A phenylalanine near the C-terminus stands out at this site on a galectin from Microbacteriaceae. In the starting model, hydrophobic side chains of a 94-residue minibinder gathered around its ring, while a binder strand paired with the target's N-terminal strand. Every structure here was computed, and every verdict on binding comes from a prediction about the interface, with nothing measured.

Target sequence: MPAAFAFHVGELERYEITVRIAGFRNRVTIEANGALMIDSGGNMGIVMPNVFDFEVGVNEKHMVSVRFIAQQLVDGGASYIDVFIDGRFAFRHPW

Starting binder: MKEVLDVELLGLKGKAIRDPDDGENQFEVEFPLTLPNGIEVTIIILFLALYFKEDGSLYTPEEVEKRKPKSPEEGFEIYKDYVEKEVKKALALL

Computed backbone of the complex, before any changes:
Amino acid sequence: MPAAFAFHVGELERYEITVRIAGFRNRVTIEANGALMIDSGGNMGIVMPNVFDFEVGVNEKHMVSVRFIAQQLVDGGASYIDVFIDGRFAFRHPW
Amino acid sequence: MKEVLDVELLGLKGKAIRDPDDGENQFEVEFPLTLPNGIEVTIIILFLALYFKEDGSLYTPEEVEKRKPKSPEEGFEIYKDYVEKEVKKALALL
Repeated sequence: MPAAFAFHVGELERYEITVRIAGFRNRVTIEANGALMIDSGGNMGIVMPNVFDFEVGVNEKHMVSVRFIAQQLVDGGASYIDVFIDGRFAFRHPW
Repeated sequence: MKEVLDVELLGLKGKAIRDPDDGENQFEVEFPLTLPNGIEVTIIILFLALYFKEDGSLYTPEEVEKRKPKSPEEGFEIYKDYVEKEVKKALALL
């Protein structure tokens, strides 16, 4: 199933992070203020779980980690996306 | 040129956005919110449902063309149940 969401990181240097999953959950793009930070590539191969780490900011730096969890393959539960900002869990979004 | 309709669903205020010039995503619905921890999140409903059937197979190009909304009002009306389902899934986790 496709998913998309956005969230903000930073106080003095604010970035809008947009996460998009296209195709059959095979391609992930992550943009920061419209600039492409992560592109997992085309629809080749199934990679699970996926963890995408990147940094935003020039003088106010923040580490962002977006983790794709395919819980259905583990125990038949729901799949979800976990967002971490500077090493701390921020929120979970459905995948 | 984007066409924007203000919408409300499940107590959330949001926007239905049609962009006929976007080759990839011509229609979406967005609901911004602030989480209890202060993080600002926007739930975004992409309309891959224009392209994919429930079984994961693709609609034909002719079928896609017929399914494309001609206005944000039409898009929100036609796909409101789908949008509500997806927003409920997101709200259950946020």

Each mutant was made from the baseline, the best design up to that point, and compared with it. Substitutions always refer to the binder.

## Mutant 1: Leu35→Ala + Val83→Ile

The binder's Leu35, in its third strand, packed against that phenylalanine, target Phe91. Val83, in its second helix, had no lasting contact with the target. With both replaced, predicted affinity rose sharply, and this mutant became the baseline.

Neither new residue held a steady contact. Binder Leu93 picked up target His93, while hydrogen bonds from binder Glu40 to target His8 and from binder Ile44 to target Ala4 dropped out of this model. The pair may have repacked the binder favorably, but neither substitution can be credited alone.

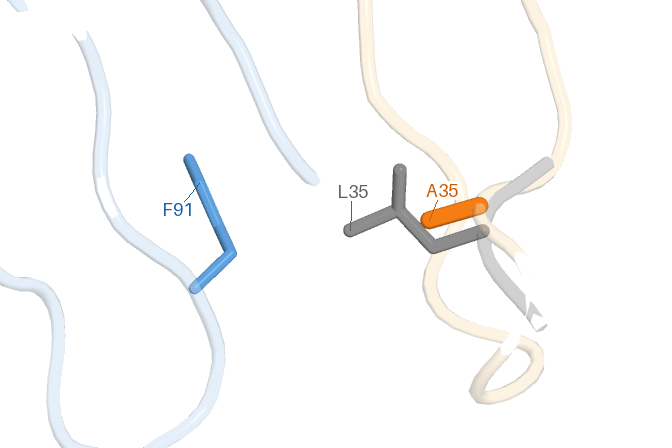
Leu35→Ala beside target Phe91, with the old side chain in gray, the new one in orange and the target in blue. These views use one predicted model apiece and draw its polar contacts as dashes; the description keeps to bonds found in a majority of the models.

## Mutant 2: Leu94→Val

Leu94, the binder's last residue, also lay against target Phe91. The modelled interaction of the valine mutant was far weaker, and the baseline stood.

Val94 left Phe91 and only grazed target Arg92 and His93. Binder Ile44 regained its backbone bond, but Glu40 stopped packing against target His8. Valine is shorter than leucine and branches closer to the backbone, so it probably could not reach the ring.

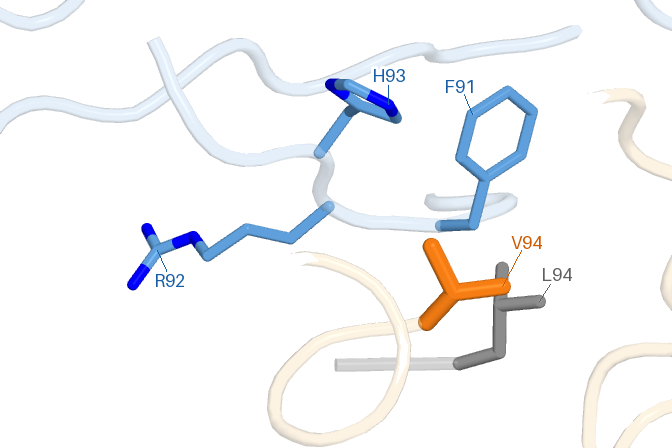
Leu94→Val with target Phe91, Arg92 and His93.

## Mutant 3: Tyr59→Arg

Tyr59 sat in a binder loop, making no regular contact with the target. Introducing arginine improved the computed affinity, and the substitution was carried forward.

Arg59 made no regular contact either, so the interface offers no direct explanation. An effect on the loop or on the binder's overall charge is possible.

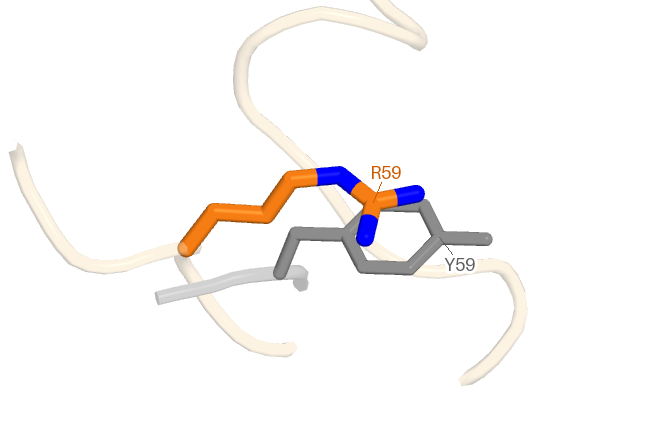
Tyr59→Arg, with no target residue near enough to draw.

## Mutant 4: Pro36→Lys + Arg59→Asn

Both Pro36 and Arg59 were loop residues with no steady hold on the target. Predicted engagement waned in this mutant, which was set aside.

The new side chains made no steady contacts. Binder Val41 gained target Phe5 and Lys89 gained target Pro94, but Glu40 lost its grip on target His8 and Arg14. Removing a rigid proline may have loosened the loop leading toward Glu40, although giving up Arg59 could also have mattered.

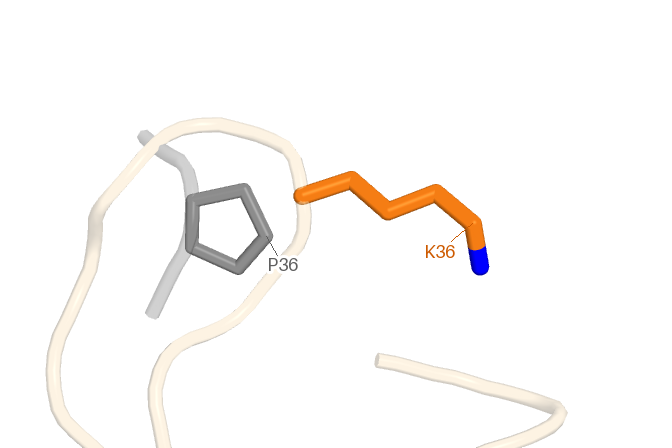
Pro36→Lys, with no target residue within drawing distance.

## Mutant 5: Glu40→Asn

Glu40, in the binder's fourth strand, made a backbone hydrogen bond with target His8, packed against it, and formed a salt bridge with target Arg14. With asparagine there, predicted binding was severely impaired, and Glu40 stayed.

Asn40 kept the His8 contacts but lost the salt bridge. The substitution both removed a charge and shortened the side chain, so charge need not be the cause. The shorter reach may have suited this polar patch poorly.

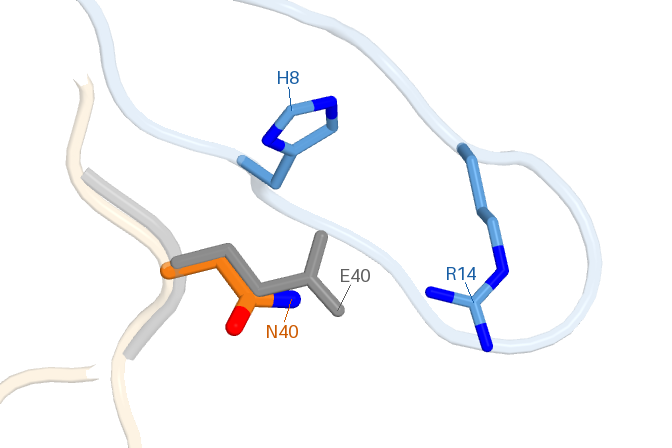
Glu40→Asn with target His8 and Arg14.

## Mutant 6: Lys89→Glu

Lys89, in the binder's second helix, only brushed target Pro94. The prediction found this charge reversal inconsequential, and the baseline kept its lysine.

Glu89 brushed the proline in the same way. A marginal contact with an uncharged residue presumably gave the target little reason to prefer either charge.

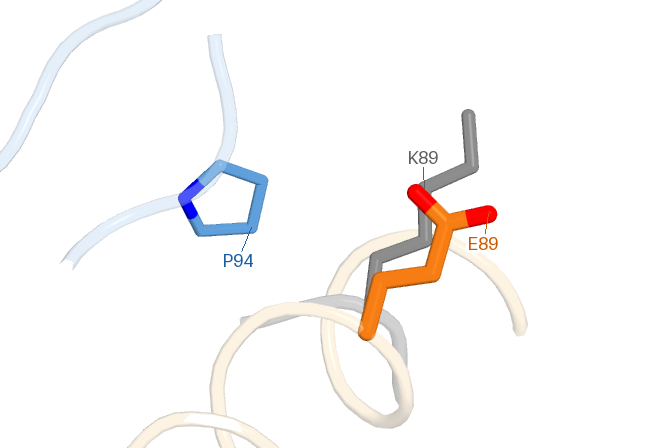
Lys89→Glu next to target Pro94.

## Mutant 7: Glu28→Asp + Glu40→Lys

In the baseline, Glu28 in the binder's third strand formed a salt bridge with target Arg20, and Glu40 paired with target Arg14. With the two substitutions, expected affinity fell steeply, and neither was kept.

Both salt bridges disappeared, though Lys40 still bonded to and packed against target His8. Aspartate was probably too short to reach Arg20, and lysine brought a positive charge near Arg14. Their separate costs are unknown.

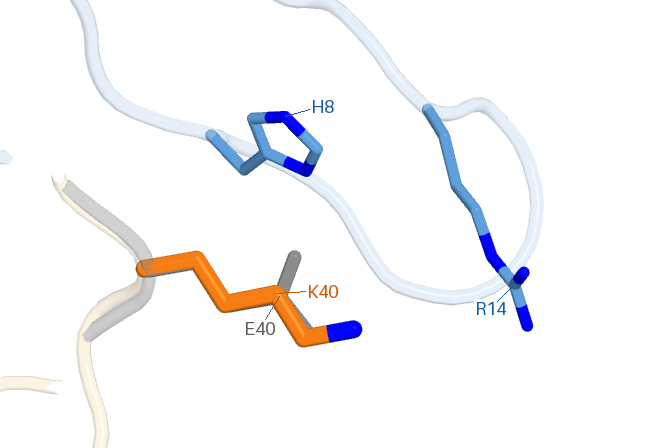
Glu40→Lys with target His8 and Arg14.

## Mutant 8: Leu46→Val + Leu94→Gln

Leu46, in the binder's fourth strand, rested on target Ala4, and Leu94 on target Phe91. The modelled interaction lost a great deal of strength, so the baseline was unchanged.

Val46 shifted to target Pro2, and Gln94 traded Phe91 for a hydrogen bond to the backbone of target Arg92. Binder Val41 gained target Phe5, while Glu40 lost target His8 and Arg14. As in mutant 2, position 94 had left the aromatic ring, which is a plausible cause, but Val46 may share the blame.

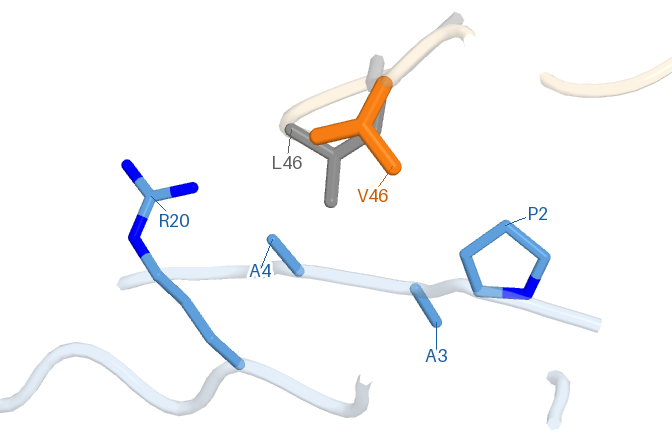
Leu46→Val with target Pro2, Ala3, Ala4 and Arg20.

## Mutant 9: Thr42→Met

Thr42 lay in the middle of the binder's pairing strand, hydrogen-bonded backbone to backbone with target Ala6. Methionine badly compromised the computed affinity and was discarded.

Met42 kept that bond and even added packing against Ala6, so the contacts do not account for the loss. Threonine's β-branched side chain favors strands, and a long, flexible replacement may have supported the pairing less well.

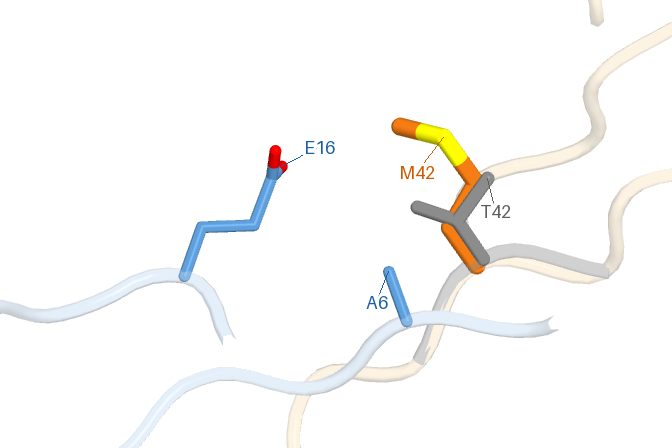
Thr42→Met with target Ala6 and Glu16.

## Mutant 10: Leu93→Pro

Leu93, at the end of the binder's second helix, nestled among target Tyr80, Arg92, His93 and Pro94. Engagement was predicted to weaken with proline, and the leucine remained.

Pro93 touched only Arg92, and the binder's Ala90 lost its contact with target Pro94. Proline has little reach and no backbone NH to donate within a helix, so it likely both underfilled the spot and disturbed the helix end.

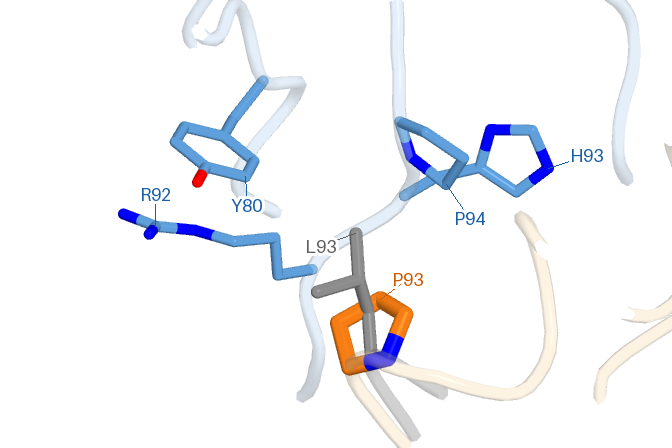
Leu93→Pro among target Tyr80, Arg92, His93 and Pro94.

## Mutant 11: Ile39→Met

Ile39, early in the binder's fourth strand, packed against the target's Ala90 and Phe91. The methionine mutant was predicted to bind much less well and went no further.

Met39 kept both partners and extended to target Phe7 and Ile85, while neighboring Glu40 stopped packing against target His8. Touching more of the target did not help. Isoleucine's compact, branched shape probably seated the strand better.

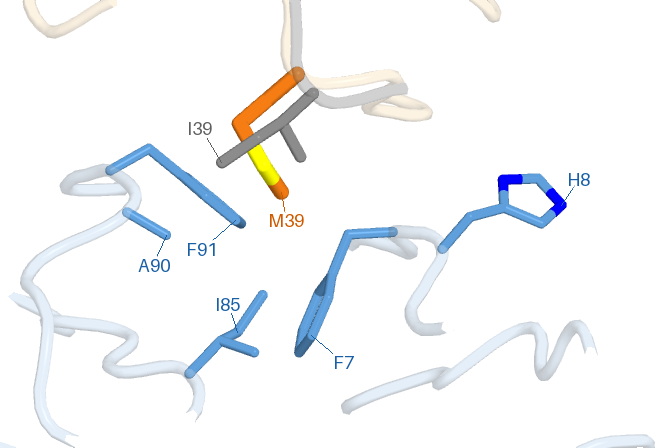
Ile39→Met with target Phe7, His8, Ile85, Ala90 and Phe91.

## Mutant 12: Ile44→His + Leu48→Val

In the baseline model, the binder's Ile44 made a backbone hydrogen bond with target Ala4 and packed against Ala4 and Phe5. Leu48, in the following loop, touched target Pro2. The computed verdict on the pair was strongly detrimental, and the baseline held.

The mutant could not be placed reliably on the target, so its contacts are unknown. A polar ring at a hydrophobic strand position is a reasonable suspect, as is the shorter side chain at 48, but both are conjecture.

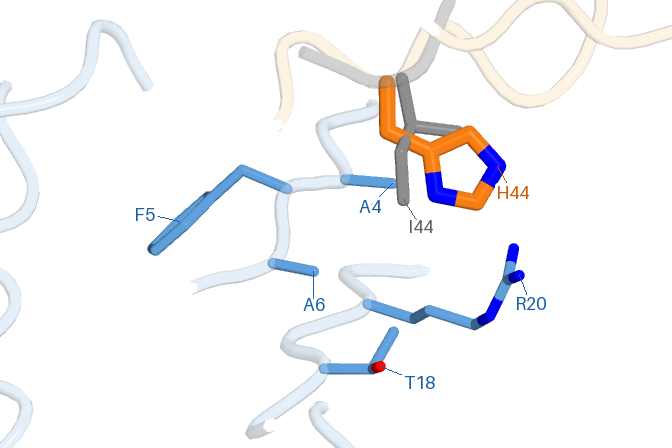
Ile44→His, laid onto the baseline's pose, with target Ala4, Phe5, Ala6, Thr18 and Arg20.

## Mutant 13: Leu46→Pro + Phe52→Tyr

The binder's Leu46 packed against target Ala4, and its loop residue Phe52 against target Phe24. With these substitutions, expected affinity increased, and the mutant became the baseline.

Pro46 touched both Ala3 and Ala4 of the target, and Tyr52 preserved the aromatic contact with Phe24. Proline may have stiffened the end of the strand while staying on Ala4, which Val46 had left. The tyrosine's added hydroxyl could also have contributed, since neither change was tried alone.

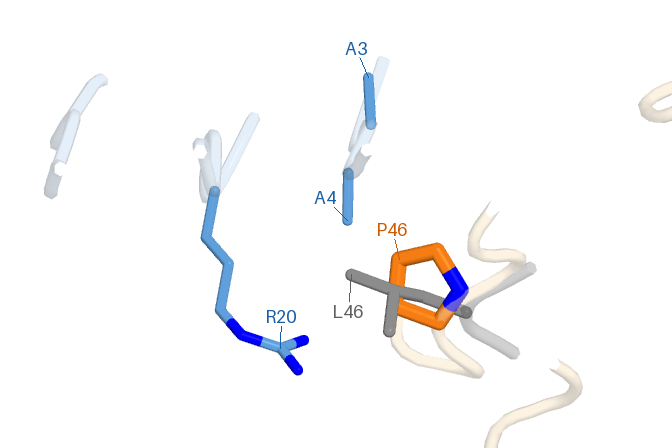
Leu46→Pro with target Ala3, Ala4 and Arg20.

## Mutant 14: Glu40→Gln

The binder's Glu40 still held target His8 and formed its salt bridge with target Arg14. The glutamine mutant roughly matched the baseline in modelled strength and did not replace it.

Gln40 kept the His8 contacts without the salt bridge, and binder Thr42 gained packing against target Ala6. The bridge therefore looks dispensable, at least in this baseline. Glutamine has glutamate's length and shape, so its contrast with asparagine suggests that reach mattered more than negative charge.

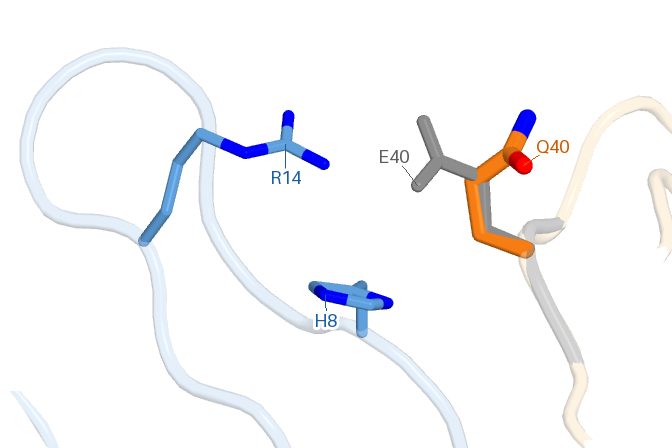
Glu40→Gln with target His8 and Arg14.

## Mutant 15: Ile39→Glu

The binder's Ile39 again started out against the target's Ala90 and Phe91. Glutamate cut the computed affinity sharply and was not adopted.

Glu39 formed a salt bridge with target Arg88 and stayed on Ala90, but let go of Phe91. Binder Glu40 lost its bond and packing with target His8, and Leu93 lost target Tyr80. The new ion pair apparently could not make up for this. As with methionine, an unbranched side chain seems to have unsettled the strand.

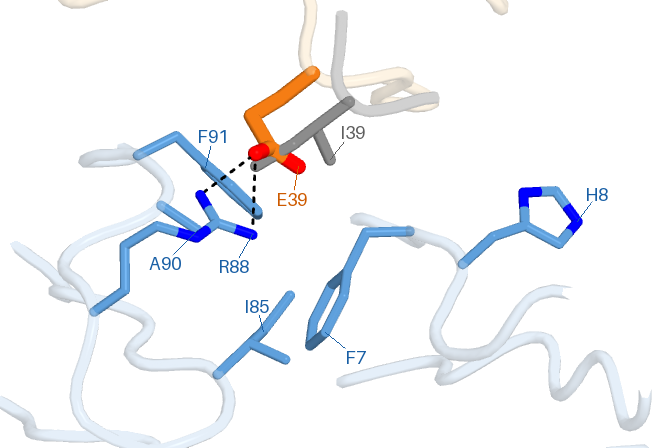
Ile39→Glu with target Phe7, His8, Ile85, Arg88, Ala90 and Phe91.

## Mutant 16: Ile44→Leu + Leu48→Phe

The binder's Ile44 bonded to target Ala4 and packed against Ala4 and Phe5, while Leu48 touched target Pro2. Predicted engagement persisted at about the same level, and the baseline was retained.

Leu44 kept the packing but lost the backbone bond. Phe48 stayed on Pro2 and also reached target Ala22. These positions seem to accept other sizeable hydrophobic residues, though a gain at one could have masked a loss at the other.

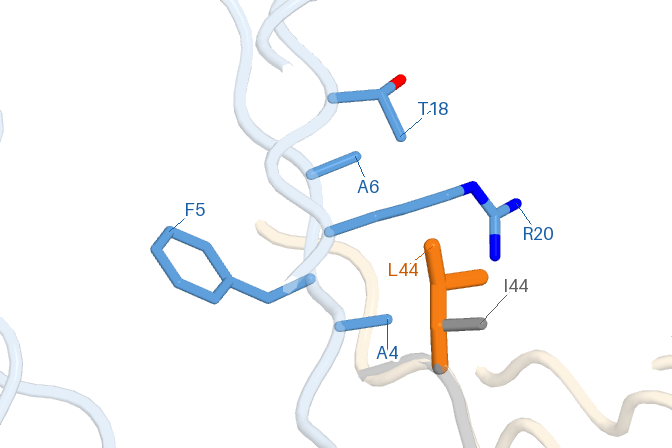
Ile44→Leu with target Ala4, Phe5, Ala6, Thr18 and Arg20.

## What this target wants

The best design was mutant 13, which carried Leu35→Ala + Leu46→Pro + Phe52→Tyr + Tyr59→Arg + Val83→Ile. Its interface was modelled with confidence, and it was predicted to bind far better than the starting binder.

Final binder: MKEVLDVELLGLKGKAIRDPDDGENQFEVEFPLTAPNGIEVTIIIPFLALYYKEDGSLRTPEEVEKRKPKSPEEGFEIYKDYIEKEVKKALALL

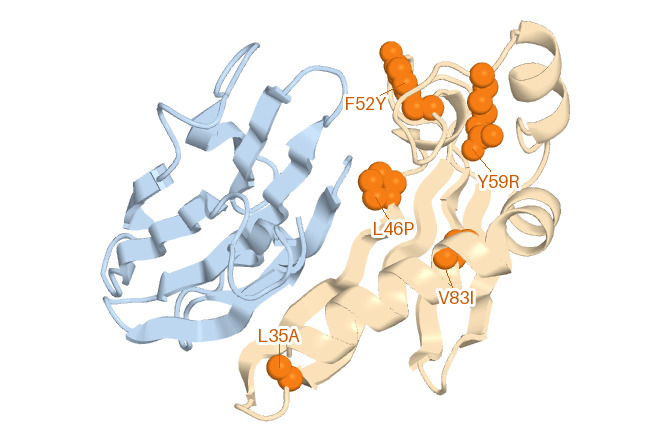
The final complex, with the target in pale blue, the binder in pale orange and side chains that differ from the start as orange spheres.

The predictions favor a binder strand paired with the target's Ala4, Ala6 and His8 through binder positions 44, 42 and 40. They prefer threonine to methionine at 42, a hydrophobic isoleucine or leucine at 44, and glutamate or glutamine at 40. Beyond the strand, the favored design covers the target's N-terminus with Pro46 and Leu48, meets target Phe24 with Tyr52, and keeps Glu28 opposite target Arg20.

Around target Phe91, the predictions favor nonpolar side chains of the right shape: binder Ile39, Val41 and Leu94, with Leu93 on the target's neighboring C-terminal residues. Leu35 could be spared, and the gains involving positions 35, 59 and 83 suggest that residues without steady target contacts also deserve attention.

The models argue against methionine at 39 or 42, a charge at 39, asparagine or lysine at 40, proline at 93, and a shorter or polar residue at 94, though the lysine and that polar residue were tried only in double mutants. Throughout, a new contact was a poor guide to predicted affinity when it came at the expense of the strand's fit or the packing on Phe91.